The target, a prolyl-tRNA synthetase associated domain-containing protein from Bacillaceae: MEKVPDSYKSTLQKMVYESLTKLQISFKRVITDEAISMEDCIEINQKLDMKMVKTLLLCNSKKTRFYLFITTADKPFKSKDFSNALDISRVSFAPPELMESILGVKIGAATVFGVLMDKENVVQVVFDRDVLLEEWYGCSDGTTTGYMKVKTKLIVNNFLTYAKHIPTVIEV

The starting design, a minibinder of 76 residues: QLSDEEIDEVDDLFNTFGFFALPYLLYEAYEEAAERGRLSDEEVRRRFAKKLEGFSEEVRERAMKILDKMLEERRR

A model of the two together, with the target as the first chain:
Amino acid sequence: MEKVPDSYKSTLQKMVYESLTKLQISFKRVITDEAISMEDCIEINQKLDMKMVKTLLLCNSKKTRFYLFITTADKPFKSKDFSNALDISRVSFAPPELMESILGVKIGAATVFGVLMDKENVVQVVFDRDVLLEEWYGCSDGTTTGYMKVKTKLIVNNFLTYAKHIPTVIEV
Amino acid sequence: QLSDEEIDEVDDLFNTFGFFALPYLLYEAYEEAAERGRLSDEEVRRRFAKKLEGFSEEVRERAMKILDKMLEERRR
Repeated sequence: MEKVPDSYKSTLQKMVYESLTKLQISFKRVITDEAISMEDCIEINQKLDMKMVKTLLLCNSKKTRFYLFITTADKPFKSKDFSNALDISRVSFAPPELMESILGVKIGAATVFGVLMDKENVVQVVFDRDVLLEEWYGCSDGTTTGYMKVKTKLIVNNFLTYAKHIPTVIEV
Repeated sequence: QLSDEEIDEVDDLFNTFGFFALPYLLYEAYEEAAERGRLSDEEVRRRFAKKLEGFSEEVRERAMKILDKMLEERRR
């Protein structure tokens, strides 16, 4: 079992490690300098020997329904293709303030774990199928300085069931 | 309300630059300008620059460079 942080930088980060401990989900983690871009993630990927996912918070035009889209880092994001795959009206990036209020993260630290904060169940988790082909799931712990890897199946099956967010899978 | 072309521009900025926060801020700047009936390159640029005030000088400079390039390419 990897050791949890000695102290937490946010409510979400605390809930992440408490939830993983409760679920007995093994992880490996690193602490890094502030990571704000995909370029910053190259060193993290090397340290953890995994491919960090891209996690995007998207919404409908009325801002009443949200999608947490998880895709591979090397694939360009095209909101038109995403929307077509779900057969919905075109989505856009969510307003910055809603990232914090819905997912408990600053805009730049989006993570699947943010659905622990989604009490009203307004967020639909959506996986790019290619993410599910990887044995290891690499992501933020809800901060821009803490990153981890977890077995993909434990995120998809165990964590998301616990968080009561049944995911949809698309091919884009 | 943004056009498909304007949403494509935000997608392209995210894909090219890779700063995780940029597309959320750019989309908001476009949306605010459109709501005021003043959607123009200059108004979007002004609103976007203001939203970057909480970021480092390096991030602000890189983000504005990408936006200006994108806007110039749109004008040809």

The site on the target combined strand residues Lys54 to Leu57 with loops carrying Ile36, Lys63, Phe77, Arg90, Phe93 and Ile107, and helices carrying Met38, Cys41, Ser79 and Met99. The binder's first helix lay against the target's Arg90, Phe77 and Phe93, the loop after it ran along the target's Ile36 to Met38, and its second helix reached toward the target's Leu57, Pro96 and Lys63.

Nothing here was measured: every structure and outcome came from a model's predictions. Each variant was made from the baseline, the best design up to that point, and compared with it.

Changing Phe14 to Met, in the binder's first helix, gave a variant expected to be a weaker binder. The phenyl ring had rested among the target's Lys54, Leu56, Phe77 and Phe93, and with methionine the model could not place the binder reliably. A thin, flexible chain probably filled this largely hydrophobic patch less well than a flat ring.

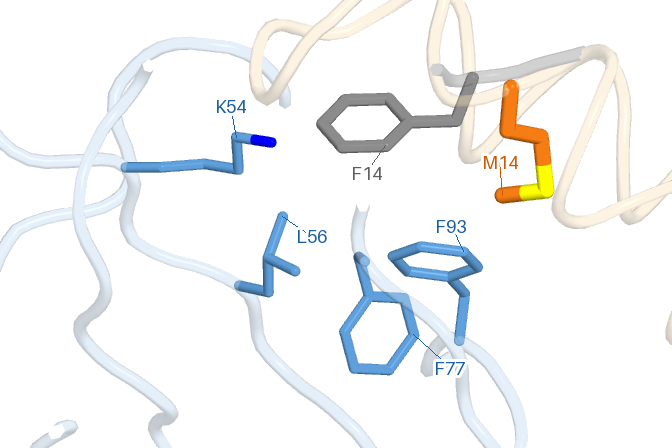
Phe14 to Met beside the target's Lys54, Leu56, Phe77 and Phe93, with the old side chain gray, the new one orange and target residues blue. Dashes in these pictures mark polar contacts in a single prediction; the text counts only contacts that most of the models share.

Asp11 to Phe, in the same helix, made binding less likely by the model. The aspartate had formed a salt bridge with the target's Arg90, hydrogen-bonded to Ser79 and its backbone, and touched Phe77. The variant had no dependable pose. Phenylalanine cannot supply those polar bonds, which plausibly explained the decline.

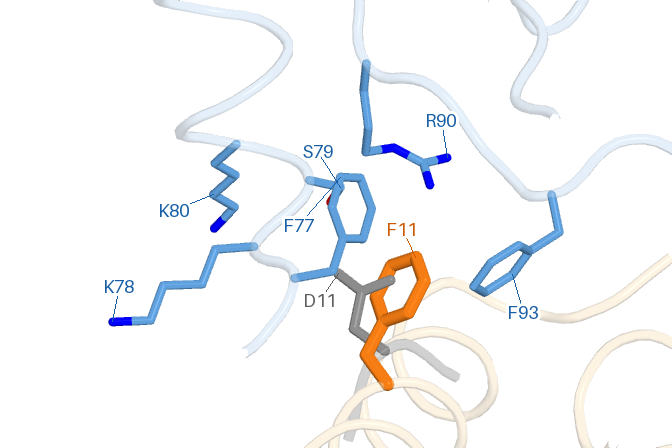
Asp11 to Phe near the target's Phe77, Ser79 and Arg90.

With Glu31 to Gln, in the second helix, predicted binding stayed about the same. The salt bridge to the target's Lys63 dwindled to a faint touch, suggesting that this charge pair contributed little. Exposed salt bridges often do, because water competes for both partners. The baseline kept its glutamate.

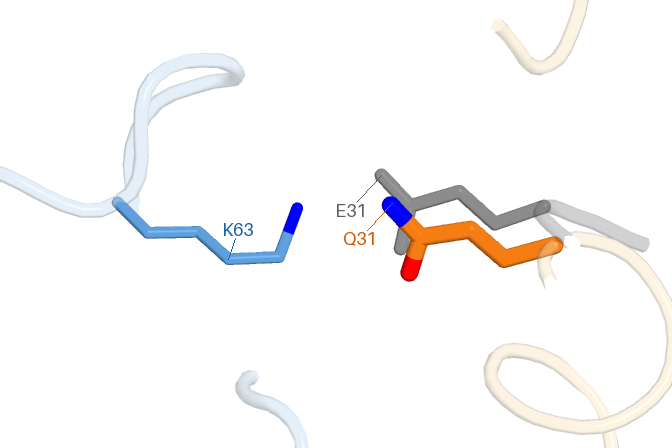
Glu31 to Gln near the target's Lys63.

Ile7 to Lys, in the first helix, was expected to make a stronger binder. Isoleucine had simply leaned on the target's Arg90. Lysine preserved that contact and added a hydrogen bond to the Arg90 backbone, while the binder's Asp11 settled against the target's Ser79. Although both lysine and arginine are positive, a long chain can lie alongside its neighbor and deliver its amino group to a backbone carbonyl, which may have been the benefit here. This variant became the baseline.

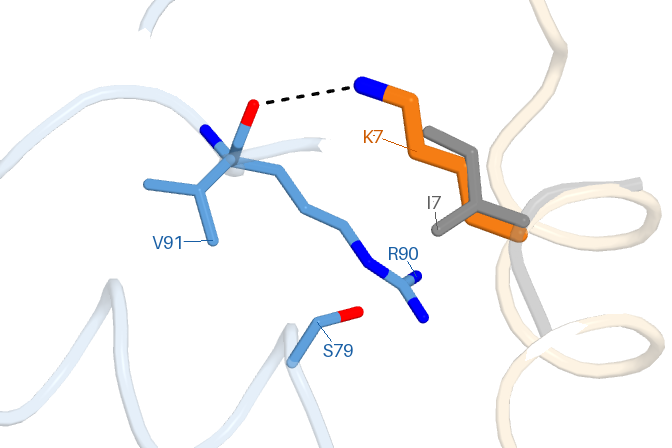
Ile7 to Lys near the target's Ser79, Arg90 and Val91.

The pair Pro23 to Tyr, in the second helix, and Val59 to Ile, in the fourth, was less likely to bind, by the model. The new side chains kept the old partners, the target's Phe93 and Ile36 respectively. Some contacts appeared, including a salt bridge from the binder's Arg62 to the target's Asp40, but the binder's Gly18 and Phe20 lost their backbone hydrogen bonds to the target's Met38 and Ile36. Added bulk may have nudged the loop out of place, though neither mutation could be blamed individually.

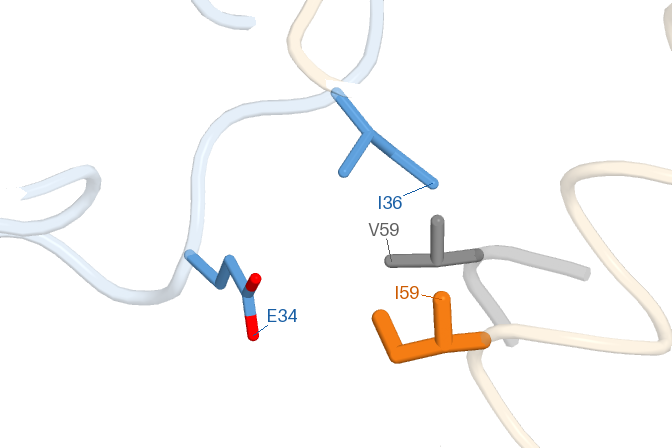
Val59 to Ile near the target's Glu34 and Ile36, with the old binder overlaid on the new pose.

Tyr24 to Phe together with Glu28 to Pro, both in the second helix, produced a weaker predicted binder. Tyr24 had hydrogen-bonded to the backbone of the target's Leu57 and nestled against Leu57, Phe93 and Met99, while Glu28 had touched the target's Pro96. Neither replacement held a lasting contact, the binder shifted, and the loop's backbone bonds disappeared. Phenylalanine lacks the hydroxyl and proline tends to disrupt a helix, so either could have been responsible.

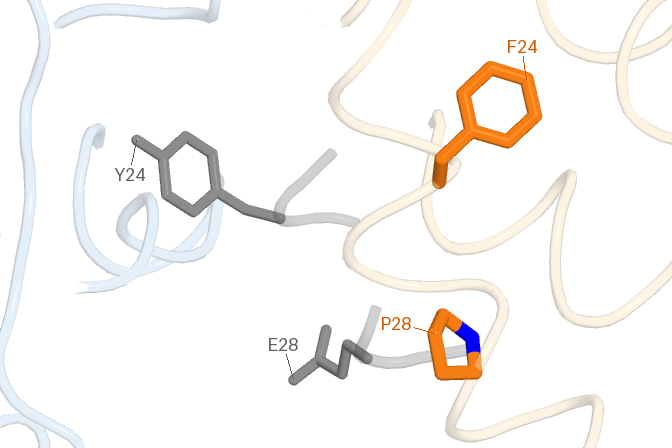
Tyr24 to Phe and Glu28 to Pro, with the old binder overlaid on the new pose and no target residue close enough to draw.

Glu31 to Tyr left the design far less likely to bind, by the model. The salt bridge to the target's Lys63 was no longer possible, and the binder's placement became uncertain. Since glutamine had been tolerated, charge loss was a poor explanation. The ring may have been awkward in this baseline, but the contacts did not show why.

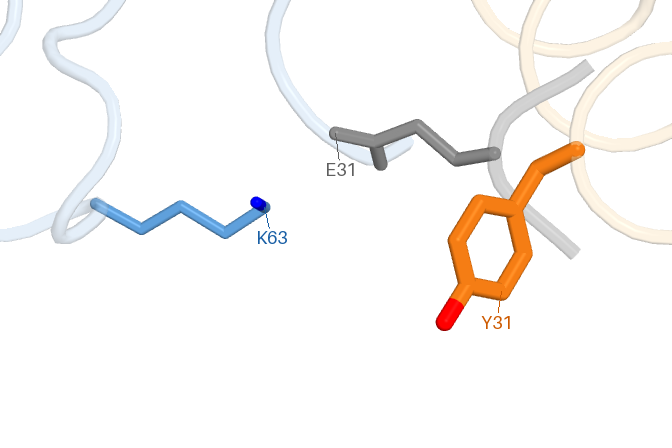
Glu31 to Tyr near the target's Lys63, with the variant overlaid on the earlier design's pose.

In the binder's loop, Phe19 to Tyr yielded a variant expected to bind more strongly. In the baseline the ring had touched the target's Ser37, whereas tyrosine lay against both Ile36 and Ser37. The binder's Tyr27 and Val59 gave up contacts with the target's Phe93 and Ile36 respectively. No hydrogen bond appeared for the hydroxyl, so the gain may have come from a better seating of the ring. The mutation was carried forward.

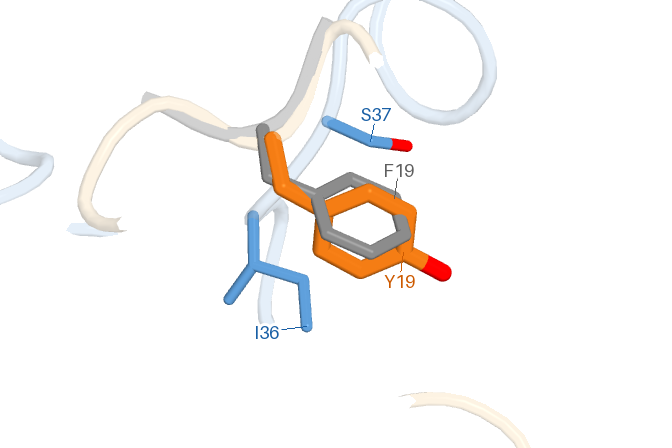
Phe19 to Tyr beside the target's Ile36 and Ser37.

Tyr27 to Met, in the second helix, raised the modelled likelihood of binding. Tyrosine had touched and hydrogen-bonded to the target's Ser92. Methionine gave up the bond but reached both Ser92 and Phe93, and the binder's Tyr24 regained close contact with the target's Leu57. A flexible nonpolar chain apparently suited the surface around Phe93 better than a rigid ring did. Met27 joined the baseline.

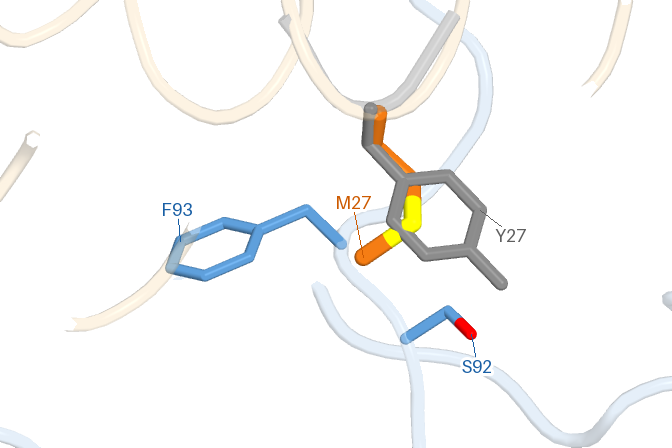
Tyr27 to Met beside the target's Ser92 and Phe93.

When the loop was changed by Phe20 to Trp, a much weaker binder was expected. Phenylalanine had fitted among the target's Ile36, Ser37, Met38, Cys41 and Gly108, its backbone bonded to that of Ile36. Tryptophan retained only Cys41 and Gly108, and the backbone bond from the binder's Gly18 to the target's Met38 also broke. The larger ring probably could not fit without prying the loop away.

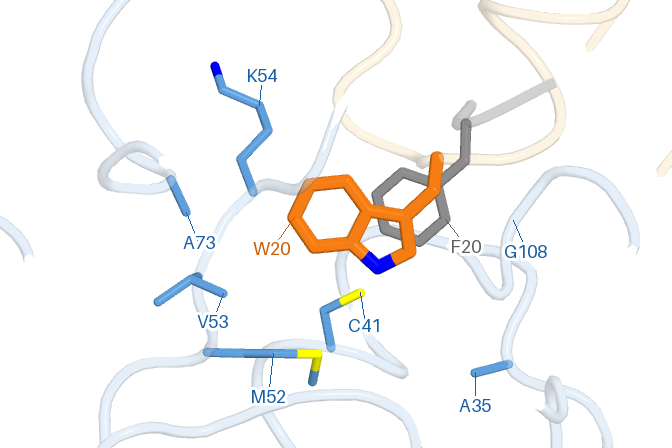
Phe20 to Trp near the target's Ala35, Cys41, Lys54 and Gly108.

Ala21 to Ser combined with Glu32 to Leu, both in the second helix, was more likely to bind, by the model. Serine touched the target's Ile107 just as alanine had, and position 32 had no persistent target contact in either form. Elsewhere, the binder's Gln1 gained a hydrogen bond to the target's Ser61, and its Phe14 and Tyr24 picked up the target's Phe93 and Pro96 respectively, while Met27 left the target's Ser92. This suggested a subtle resettling that could not be credited to either mutation alone. Both entered the baseline.

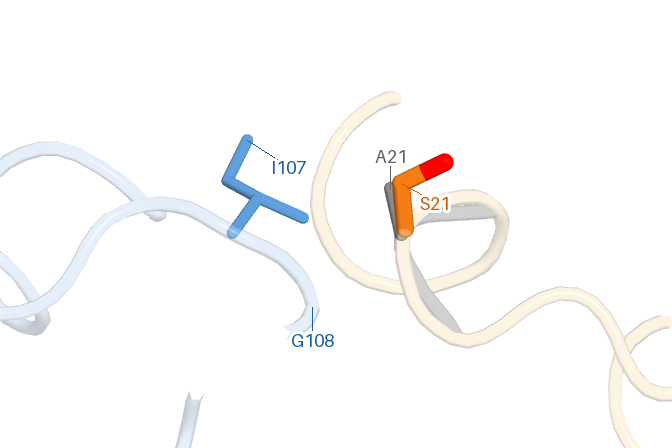
Ala21 to Ser near the target's Ile107 and Gly108.

On this baseline, Phe14 to Met was expected to give a far weaker binder. Methionine still reached the target's Leu56 and Phe93 but lost Lys54 and Phe77. The binder's Phe20 also let go of the target's Ile36 and Cys41, backbone bond included, implying that the ring at position 14 helped seat the neighboring loop.

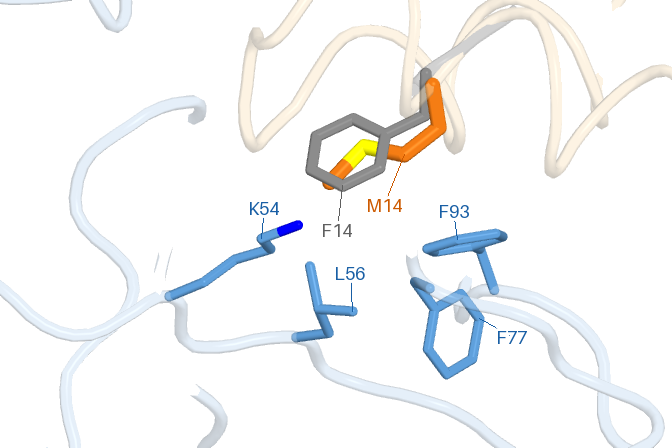
Phe14 to Met among the target's Lys54, Leu56, Phe77 and Phe93.

Gln1 to Glu, at the binder's amino terminus, with Asp11 to Leu made binding far less likely by the model. Gln1 had hydrogen-bonded to the target's Ser61, and Asp11 to its Ser79, besides pairing with its Arg90. No trustworthy pose remained. The result echoed the earlier nonpolar replacement of Asp11, although the change at position 1 may have contributed.

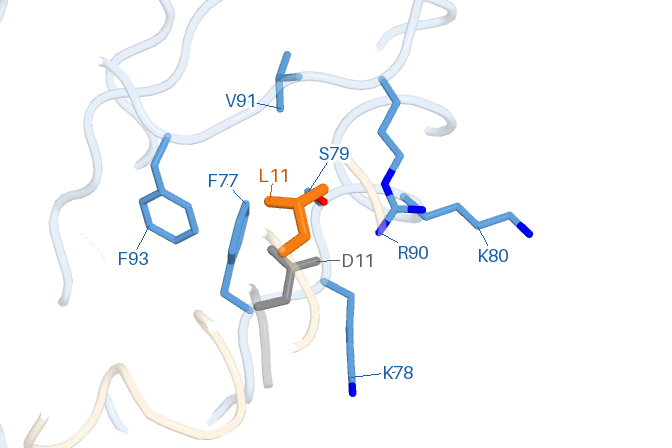
Asp11 to Leu near the target's Phe77, Ser79 and Arg90, with the variant overlaid on the earlier design's pose.

Arg74 to Leu, in the fourth helix, resulted in a much weaker predicted binder. Neither residue made lasting contact with the target, and the only loss was between the binder's Glu31 and the target's Pro95. The contacts did not account for so large a drop.

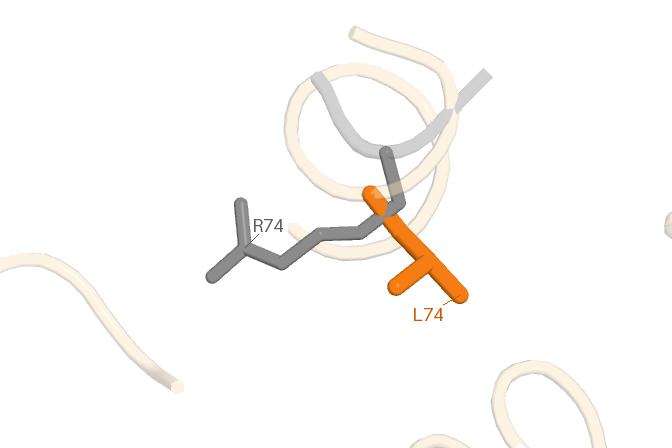
Arg74 to Leu, with no target residue close enough to draw.

Glu31 to Tyr, made on the current baseline, was about as likely to bind as its parent, by the model. Tyrosine lost the salt bridge but lay against the target's Lys63 and Pro95, as glutamate had. The binder's Tyr24 traded the target's Pro96 for Gly108. Set beside the earlier sharp decline, this showed that a mutation's predicted effect could depend on the surrounding sequence. The baseline was unchanged.

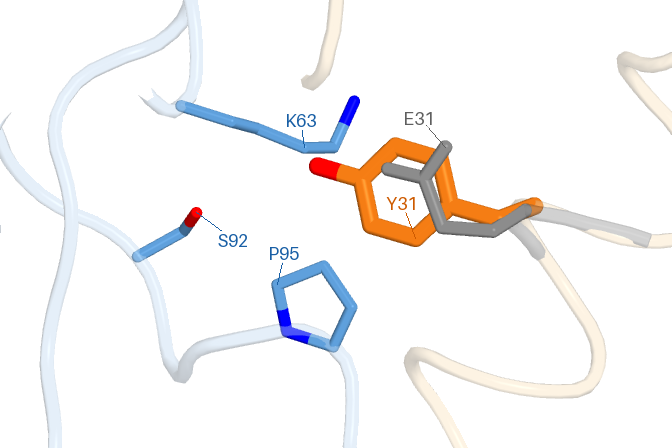
Glu31 to Tyr near the target's Lys63, Ser92 and Pro95.

Combining Phe14 to Met with Glu31 to Tyr gave a variant expected to bind far more weakly. Methionine again lost the target's Lys54 and Phe77, Tyr31 found no stable partner, and the binder's Tyr19 and Phe20 loosened from the target's Ile36. Because each mutation had been tried alone on this baseline, Met14 was the likely cause.

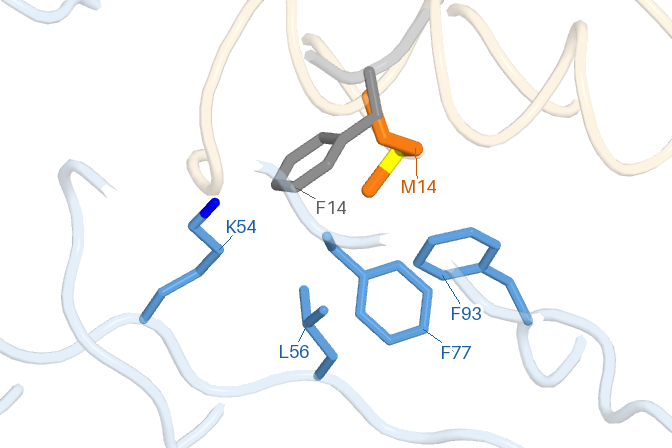
Phe14 to Met near the target's Lys54, Leu56, Phe77 and Phe93.

After Phe48 to Ala, in the third helix, the modelled likelihood of binding fell steeply. Neither side chain engaged the target, yet the binder's Gln1, Phe20 and Pro23 lost contacts with the target's Ser61, Gly108 and Phe93 respectively. The ring may have braced the binder's own core, holding the interface residues in position.

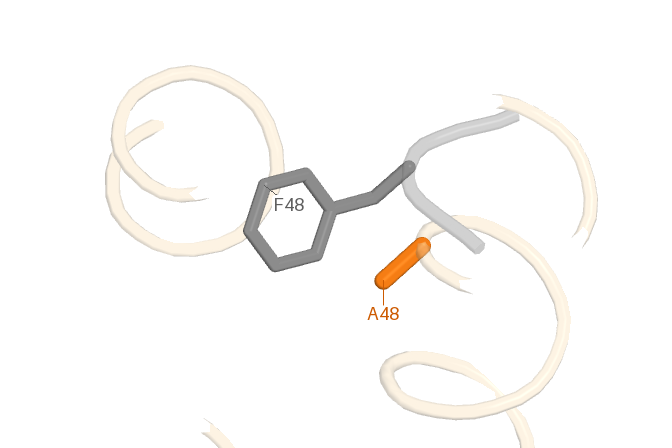
Phe48 to Ala, with no target residue close enough to draw.

Glu72 to Arg, in the fourth helix, left expected binding essentially unchanged. Neither residue had a steady partner on the target, and only the contact between the binder's Leu25 and the target's Ile107 was lost. The position seemed indifferent to the charge reversal, and the mutation was not kept.

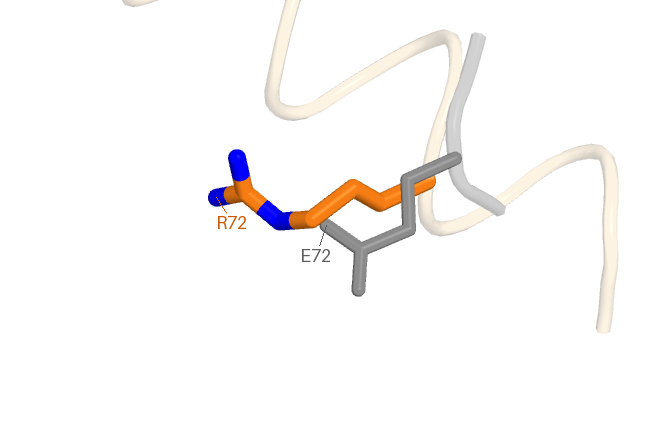
Glu72 to Arg, with no target residue close enough to draw.

The best design carried Ile7 to Lys, Phe19 to Tyr, Ala21 to Ser, Tyr27 to Met and Glu32 to Leu. It was expected to be a far stronger binder than the start, and its interface was predicted with confidence.

Its sequence was: QLSDEEKDEVDDLFNTFGYFSLPYLLMEAYELAAERGRLSDEEVRRRFAKKLEGFSEEVRERAMKILDKMLEERRR

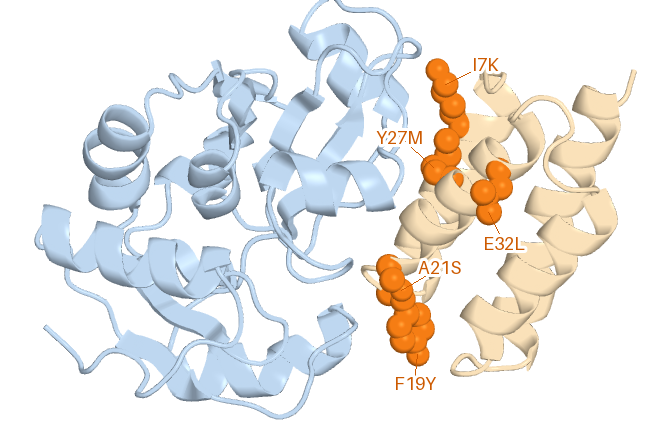
The whole final complex, with the target pale blue, the binder pale orange and side chains that differ from the start as orange spheres.

For this target, the predictions favored phenylalanine at binder position 14, against the target's Leu56, Phe77 and Phe93, and at position 20, beside its Met38 and Cys41. Methionine appeared too slender for the former and tryptophan too large for the latter. Around the target's Ser79 and Arg90, they favored polar partners: aspartate at binder position 11 and lysine at 7. Tyrosine suited position 19, along the target's Ile36 and Ser37, and methionine suited 27, against its Phe93. Tyr24, bonded to the target's Leu57 backbone, looked worth keeping, though it was never changed alone. Ser21 and Leu32 were supported only as a pair, and the salt bridge from Glu31 seemed dispensable.

The predictions argued against nonpolar residues at binder position 11, and against assuming that residues away from the interface, such as Phe48 and Arg74, were free to change. They also disfavored disturbing the backbone hydrogen bonds from the binder's Gly18 and Phe20 to the target's Met38 and Ile36, whose loss repeatedly accompanied weaker predicted binding.